Engineer: The target is a rhodanese domain-containing protein from Verrucomicrobiota: MNAFGQFAAIVSISCAAAGGTYLIKGEPVRRLACDPATLKAGEVCLEQIPPDDKILWVDARLRKDWEKSGVPGSVLWNLDPAEDMQVFEAETAMKIMETPRVIVYCGDENCGISSQVAERIRSLQLGAEVSVLRGGWRALSEAGRVKKPVDSAASK

The starting minibinder is: SRAKKIVEILLEKLIDFKNNGGSDEKIPYLVPFIKRQATFVEDEDEREEVDEKIETTIKIISD

Here is the predicted structure of the unmutated complex.
């Protein structure tokens, strides 16, 4: 048994214990509860989305963030003035033709960009049902729906 | 122009969508959308060419 194997076992046990303690104690309600009663019009809790629903995810973050950790199959649509808005419209429209239920997300709960992007998607008048995800990408990450970036633990 | 090429690609995709059994209920939404994409075309001659291509495509998919 080499030191690497012993190290891996110790790390795995520590992560499981820390994870278990964290989940049992629970962070404040804000992490575990998306309260539907607090939703603004056009918002949705992740827990309200049936797992077998076909969803077109729209990432409203910066391109670099979308490329690193965007929902698989998502399209990018943000408000960065360096981006070509016609390209955003055209790419999203092609996806809406097959998947008309659209959910927009950005970085976290307080990202107002998602609401603006959702309105722009509605303005395409393609018959899409457009919602904004409460909690954004963070909610997806905490639910295990996306992979965290490799450098997320070191990024602070 | 890039704007004109985007419209041409959308028209090609619309024809493909129709030919592959795409939903007829989507067509009434897609046509006005593509017409709005033509407004990104700033050159007047290119804009007229694109508008004519749109009308031709509408006739093809109405068949």
């Amino acid at each position: 048994m080499n030191a690497f194997g012993q190290f891996a076992a110790i790390v795995s046990i520590s992560c499981a214990a820390a994870g278990g303690t964290y989940l049992i104690k629970g962070e404040p309600v804000r992490r575990l509860a998306c309260d539907p009663a607090t939703l603004k019009a056009g918002e949705v809790c992740l827990e309200q989305i049936p797992p077998d629903d076909k969803i077109l995810w729209v990432d409203a973050r910066l391109r670099k963030d979308w490329e690193k950790s965007g929902v698989p199959g998502s399209v990018l649509w943000n408000l960065d003035p360096a981006e070509d808005m016609q390209v955003f419209e055209a790419e999203t429209a092609m996806k809406i033709m097959e998947t008309p239920r659209v959910i927009v997300y950005c970085g976290d709960e307080n990202c107002g960009i998602s609401s603006q992007v959702a309105e722009r998607i509605r303005s395409l008048q393609l018959g899409a049902e457009v919602s904004v995800l409460r909690g954004g990408w963070r909610a997806l990450s905490e639910a295990g729906r996306v992979k965290k970036p490799v450098d997320s633990a070191a990024s602070k | 122009s890039r704007a004109k090429k985007i419209v041409e690609i959308l028209l090609e995709k619309l024809i493909d969508f129709k030919n592959n059994g795409g939903s007829d209920e989507k067509i009434p939404y897609l046509v006005p959308f593509i017409k709005r994409q033509a407004t990104f075309v700033e050159d007047e001659d290119e804009r007229e060419e694109v508008d004519e291509k749109i009308e031709t495509t509408i006739k093809i998919i109405s068949d």

Analyst: All structures and binding effects here come from computational prediction, not laboratory measurement.

Engineer: Is it true that p.Phe33Leu/p.Phe40Leu would leave binding unaffected?

Analyst: No, predicted binding drops sharply. In the binder's second helix, Phe33 lies against target Glu89, Ala93, Leu124 and Leu126, and Phe40 against target Gln86 and Glu89. With leucines, no reliable complex emerges. They may fill too little space, though either could be responsible.

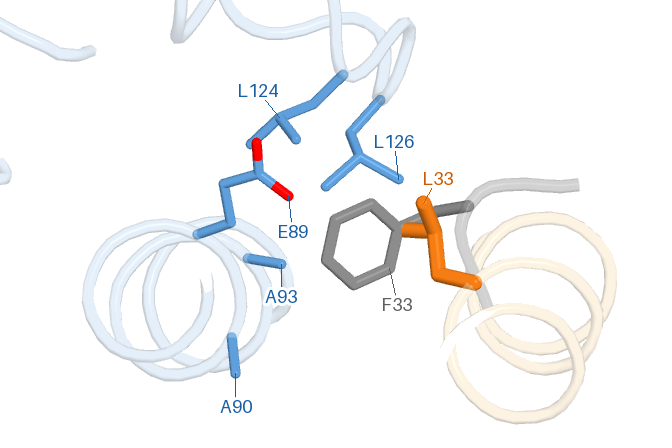
Close-up of p.Phe33Leu near target Glu89, Ala93, Leu124 and Leu126, with the old side chain gray, the new orange and target residues blue. Dashes in these pictures mark polar contacts in a single prediction; the text follows the consensus of the predictions, so the two can differ.

Engineer: Is binding preserved in the p.Val7Phe/p.Phe17Gln mutant?

Analyst: No, it's predicted to fall steeply, with no dependable docking. These first-helix positions only graze target Gln86 and Met97, respectively, so the contacts don't explain the loss.

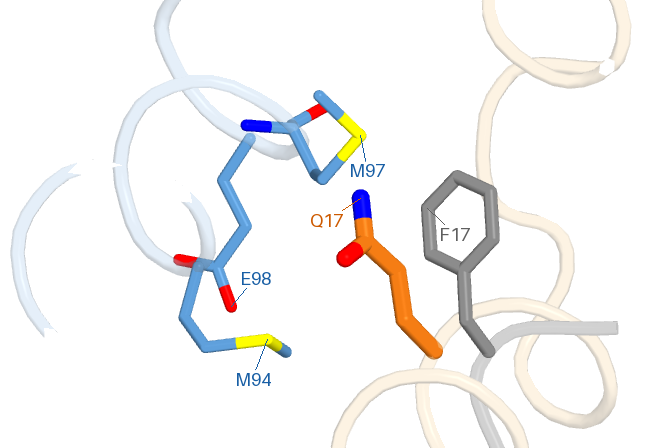
Close-up of p.Phe17Gln with target Met94, Met97 and Glu98.

Engineer: How's binding affected by p.Val7Ala/p.Phe40Leu?

Analyst: Very negatively, in the prediction. The binder's placement becomes uncertain. Both side chains shrink near target Gln86, and losing the ring at 40 is a recurring suspect, though not isolated.

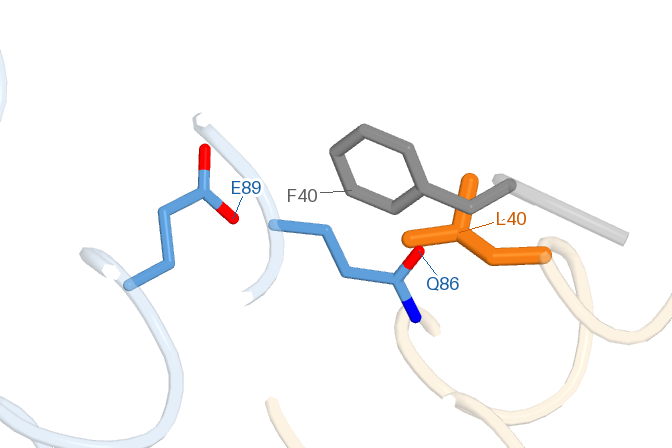
Close-up of p.Phe40Leu with target Gln86 and Glu89.

Engineer: Rate p.Lys26Tyr: helps, hurts, or neutral?

Analyst: It hurts predicted binding badly. Lys26, in a binder loop, rests against target Met97, whereas tyrosine merely brushes target Pro100 and Leu126. Binder Ala3 also loses its backbone hydrogen bond to target Gln86. A flexible chain may fit here better than a ring.

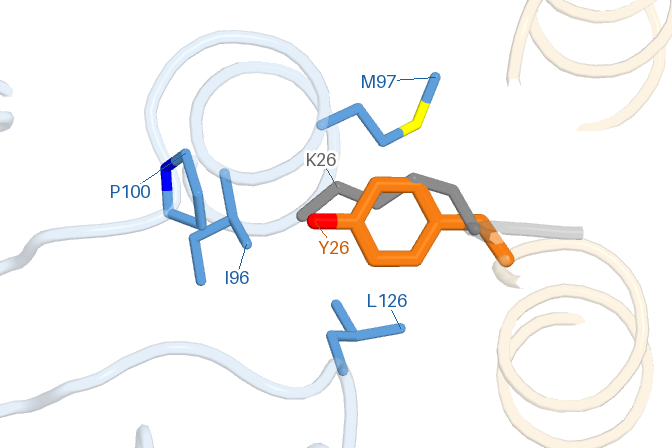
Close-up of p.Lys26Tyr with target Ile96, Met97, Pro100 and Leu126.

Engineer: Would p.Phe33Trp leave binding unaffected?

Analyst: No, modelled binding plunges, and no credible complex remains. Tryptophan is probably too bulky for the space phenylalanine occupies between target Ala93, Leu124 and Leu126.

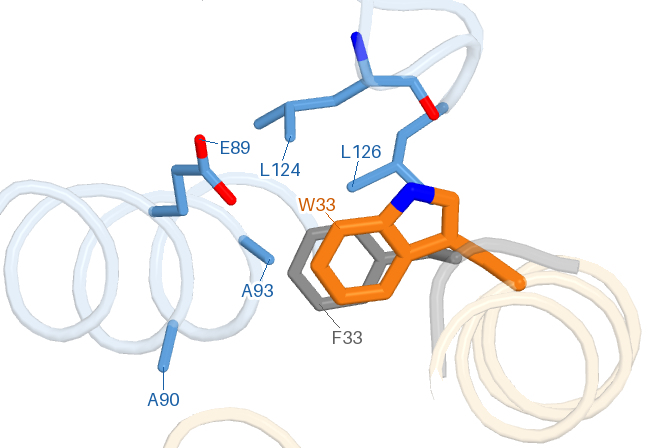
Close-up of p.Phe33Trp with target Glu89, Ala93, Leu124 and Leu126.

Engineer: Is binding preserved with p.Arg36His?

Analyst: Yes, essentially preserved in the prediction. This second-helix position trades a hydrogen bond to the target's Leu124 backbone for one to target Glu89, perhaps an even exchange. Binder Arg2 also loses packing against target Asp84. The template, our best design so far, remains the starting sequence.

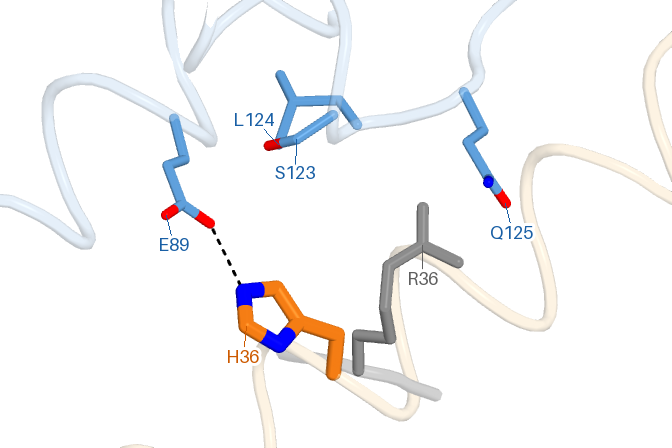
Close-up of p.Arg36His with target Glu89, Ser123, Leu124 and Gln125.

Engineer: How's binding affected by p.Lys26Leu/p.Phe33Val?

Analyst: It's predicted to suffer greatly, leaving no trustworthy arrangement. Valine probably can't span the hydrophobic patch that binder Phe33 covers, but replacing Lys26 beside target Met97 could also contribute.

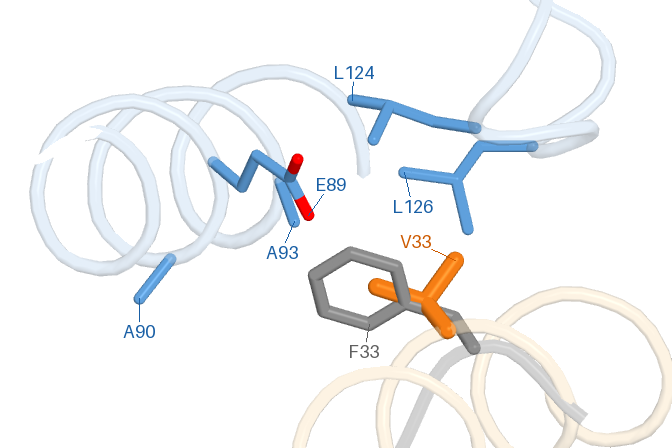
Close-up of p.Phe33Val, laid onto the earlier design's pose, with target Glu89, Ala93, Leu124 and Leu126.

Engineer: Does p.Ala3Glu help, hurt, or neither?

Analyst: It hurts severely, by prediction, and the docking becomes unreliable. Ala3, early in the binder's first helix, is close enough to target Gln86 for a backbone hydrogen bond. A longer, charged side chain may not fit there.

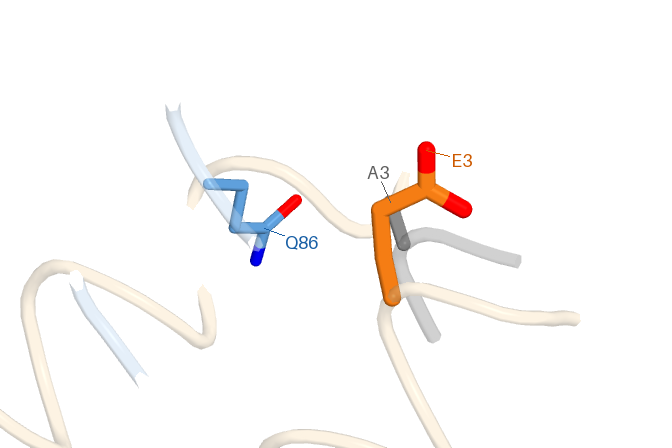
Close-up of p.Ala3Glu with target Gln86.

Engineer: Is it true that p.Leu30Met/p.Phe40Tyr would leave binding unaffected?

Analyst: No, predicted binding rises greatly, and this becomes the template. In the second helix, Met30 keeps leucine's contact with target Met97. Tyr40 retains the ring's contacts with target Gln86 and Glu89 and adds a hydrogen bond to Glu89, although binder Lys26 slips off Met97. A hydroxyl suits a carboxylate partner, but the credit can't be assigned to either substitution alone.

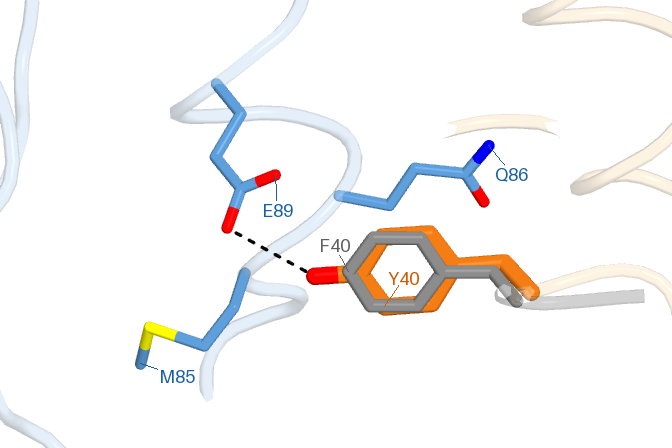
Close-up of p.Phe40Tyr with target Met85, Gln86 and Glu89.

Engineer: Is binding preserved in the p.Asp51Leu mutant?

Analyst: Yes, predicted binding holds, and the template stands. Neither residue at this third-helix position steadily contacts the target. Elsewhere, binder Tyr29 gains contact with target Gly127, and binder Ile6 loses target Val87.

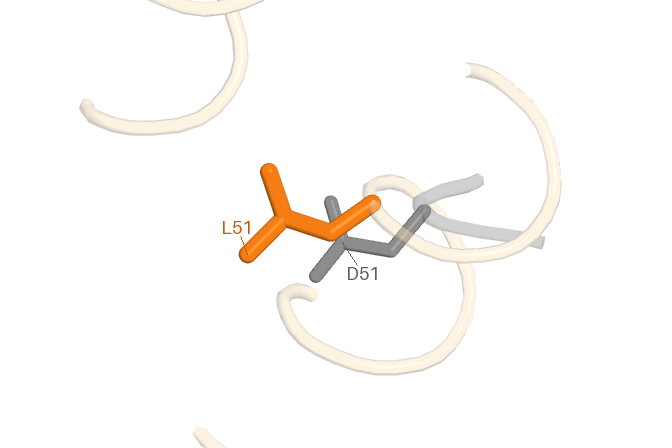
Close-up of p.Asp51Leu, with no target residue near enough to draw.

Engineer: How's binding affected by p.Ala3Ser?

Analyst: It isn't, really, in the prediction, so alanine stays. Serine also hydrogen-bonds to target Gln86, and binder Tyr29 reaches target Gly127. Given the glutamate result, small size seems to matter at position 3.

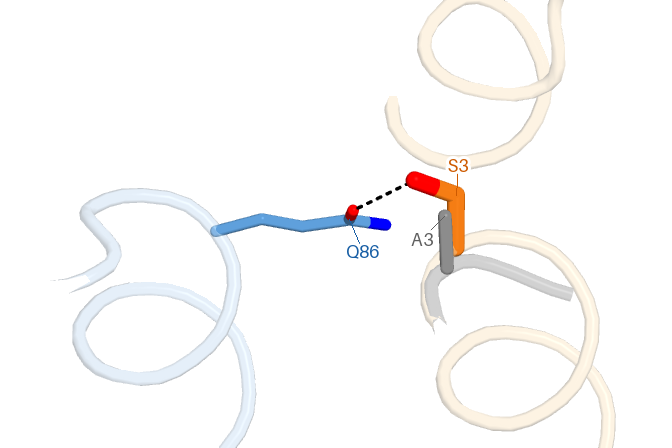
Close-up of p.Ala3Ser with target Gln86.

Engineer: Rate p.Ile6Met/p.Tyr40Ile.

Analyst: It hurts predicted binding heavily, and no convincing complex forms. Ile6, in the binder's first helix, sits against target Gln86 and Val87. Isoleucine at 40 offers target Glu89 neither ring nor hydroxyl, a plausible cause, though Met6 may share the blame.

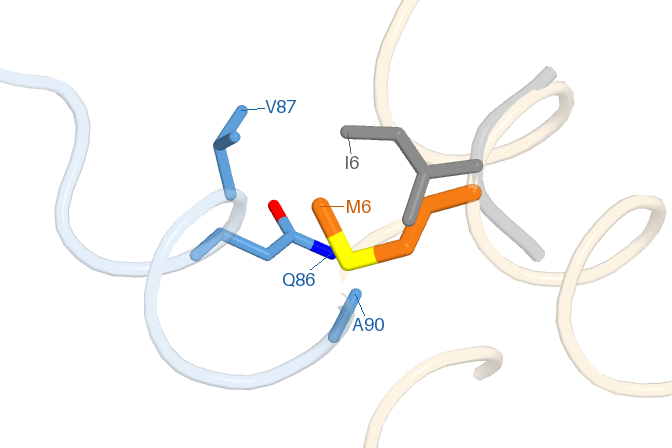
Close-up of p.Ile6Met with target Gln86, Val87 and Ala90.

Engineer: Would p.Arg47Leu leave binding unaffected?

Analyst: Yes, essentially unaffected as modelled, and it isn't kept. This third-helix position has no lasting target contact before or after. Binder Tyr29 again meets target Gly127, without evident benefit.

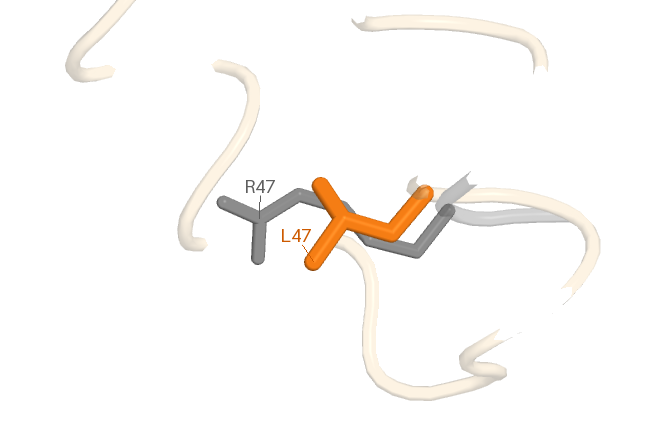
Close-up of p.Arg47Leu, with no target residue near enough to draw.

Engineer: Is binding preserved with p.Lys13Ala?

Analyst: Yes, it's predicted to stay level, leaving the template unchanged. Lysine in the first helix leans on target Met94, which alanine hardly reaches, so that contact looks dispensable. The contact between binder Tyr29 and target Gly127 appears here too.

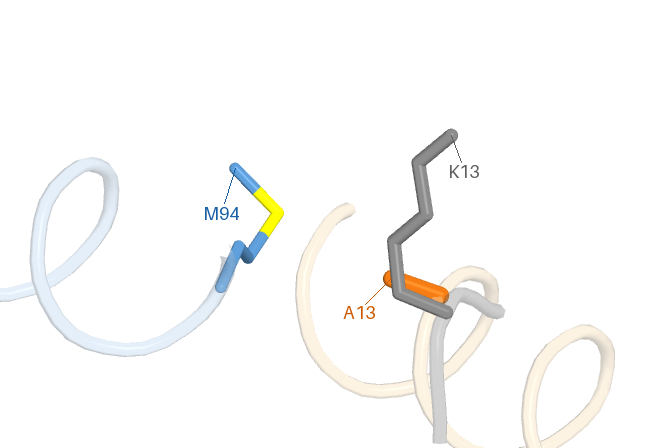
Close-up of p.Lys13Ala with target Met94.

Engineer: How's binding affected by p.Tyr40Met?

Analyst: Negatively, in the prediction. Methionine keeps contact with target Gln86 but loses both packing and hydrogen bonding to Glu89, and binder Ala3 loses its bond to Gln86. New contacts from binder Lys26 and Tyr29 to target Pro100 and Gly127 don't compensate. This isolated change suggests tyrosine's hold on Glu89 matters.

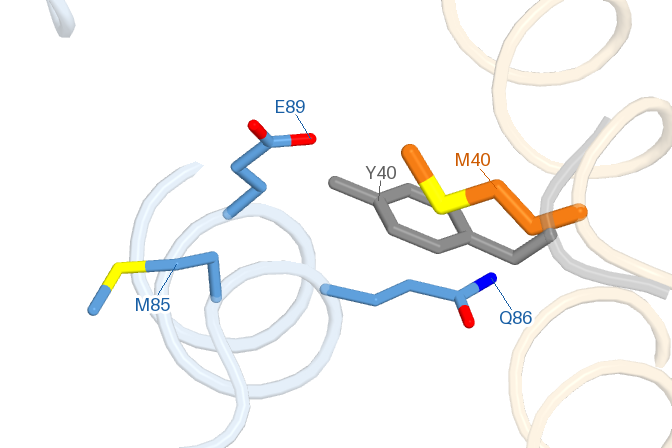
Close-up of p.Tyr40Met with target Met85, Gln86 and Glu89.

Engineer: Rate p.Tyr29Glu: helps, hurts, or neutral?

Analyst: Neutral for predicted binding, so it isn't adopted. Glutamate at this second-helix position still touches target Leu126, and binder Met30 now does too. The ring appears unnecessary.

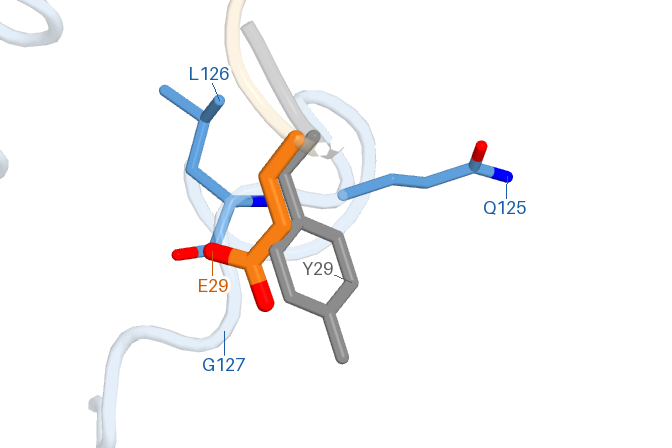
Close-up of p.Tyr29Glu with target Gln125, Leu126 and Gly127.

Engineer: Is it true that p.Tyr29Leu would leave binding unaffected?

Analyst: No, predicted binding rises, making this the template. Leucine keeps the contact with target Leu126, and binder Met30 joins it. Binder Lys26 regains target Met97 and hydrogen-bonds to the Leu126 backbone. Glutamate also brought Met30 in, so the advantage may lie in leucine's hydrophobic fit and the repositioned lysine.

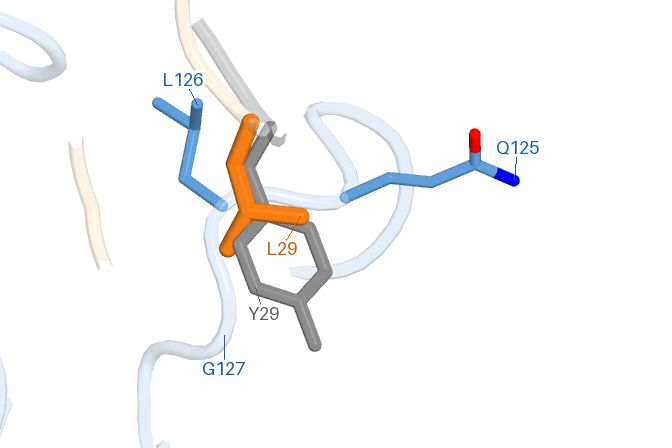
Close-up of p.Tyr29Leu with target Gln125, Leu126 and Gly127.

Engineer: Is binding preserved in the p.Phe33Tyr mutant?

Analyst: No, it's predicted to be much reduced. Tyr33 still contacts target Ala93, Leu124 and Leu126, and hydrogen-bonds to Glu89. But binder Tyr40 loses its bond and packing with Glu89, and binder Ala3 its bond to target Gln86. The new hydroxyl seems to compete with Tyr40 for the same partner.

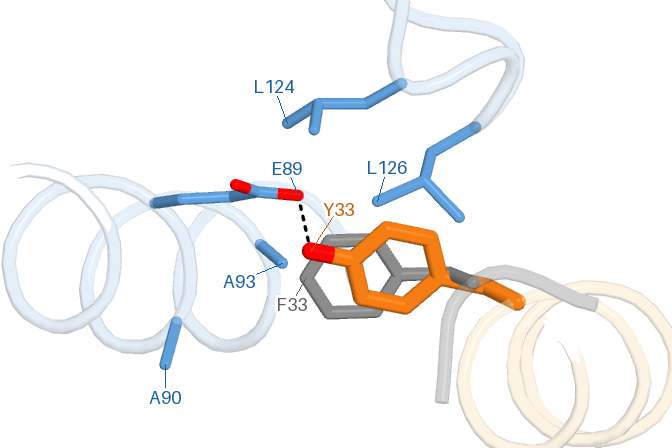
Close-up of p.Phe33Tyr with target Glu89, Ala93, Leu124 and Leu126.

Engineer: Which design comes out best?

Analyst: The one carrying p.Tyr29Leu/p.Leu30Met/p.Phe40Tyr, with a confidently modelled interface and far better predicted binding than the start: SRAKKIVEILLEKLIDFKNNGGSDEKIPLMVPFIKRQATYVEDEDEREEVDEKIETTIKIISD

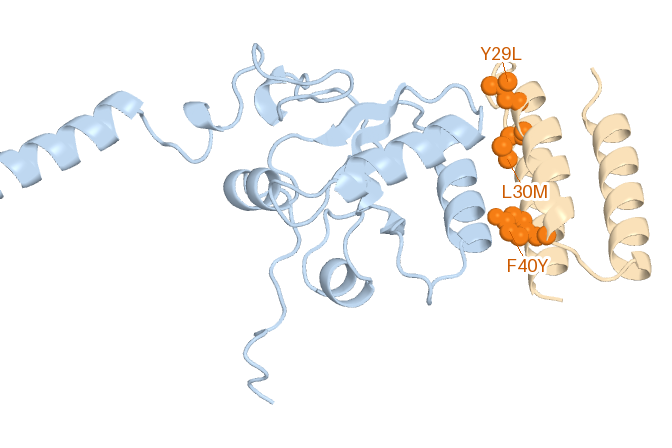
The final complex, with the target pale blue, the binder pale orange and side chains that differ from the start as orange spheres.

Engineer: What does this target want from a binder?

Analyst: The predictions favor phenylalanine at binder position 33, against target Ala93, Leu124 and Leu126, and tyrosine at 40, bonding to target Glu89. They favor leucine at 29 beside target Leu126, and a flexible lysine at 26 reaching target Met97 and the backbone of Leu126 and Gly127. Methionine at 30 covers target Met97 and Leu126, though its own contribution is never isolated.

The binder's first helix follows target Asp84 to Met97, with Ile6 and Leu10 supplying hydrophobic contacts and a small alanine or serine suiting position 3. Binder positions 13, 36, 47 and 51 tolerate the substitutions tried. The predictions argue against glutamate at 3, tyrosine at 26, a larger or hydroxyl-bearing ring at 33, and giving up the ring at 40. Smaller aliphatic residues at 33 also look unfavorable, though they appear only alongside other substitutions.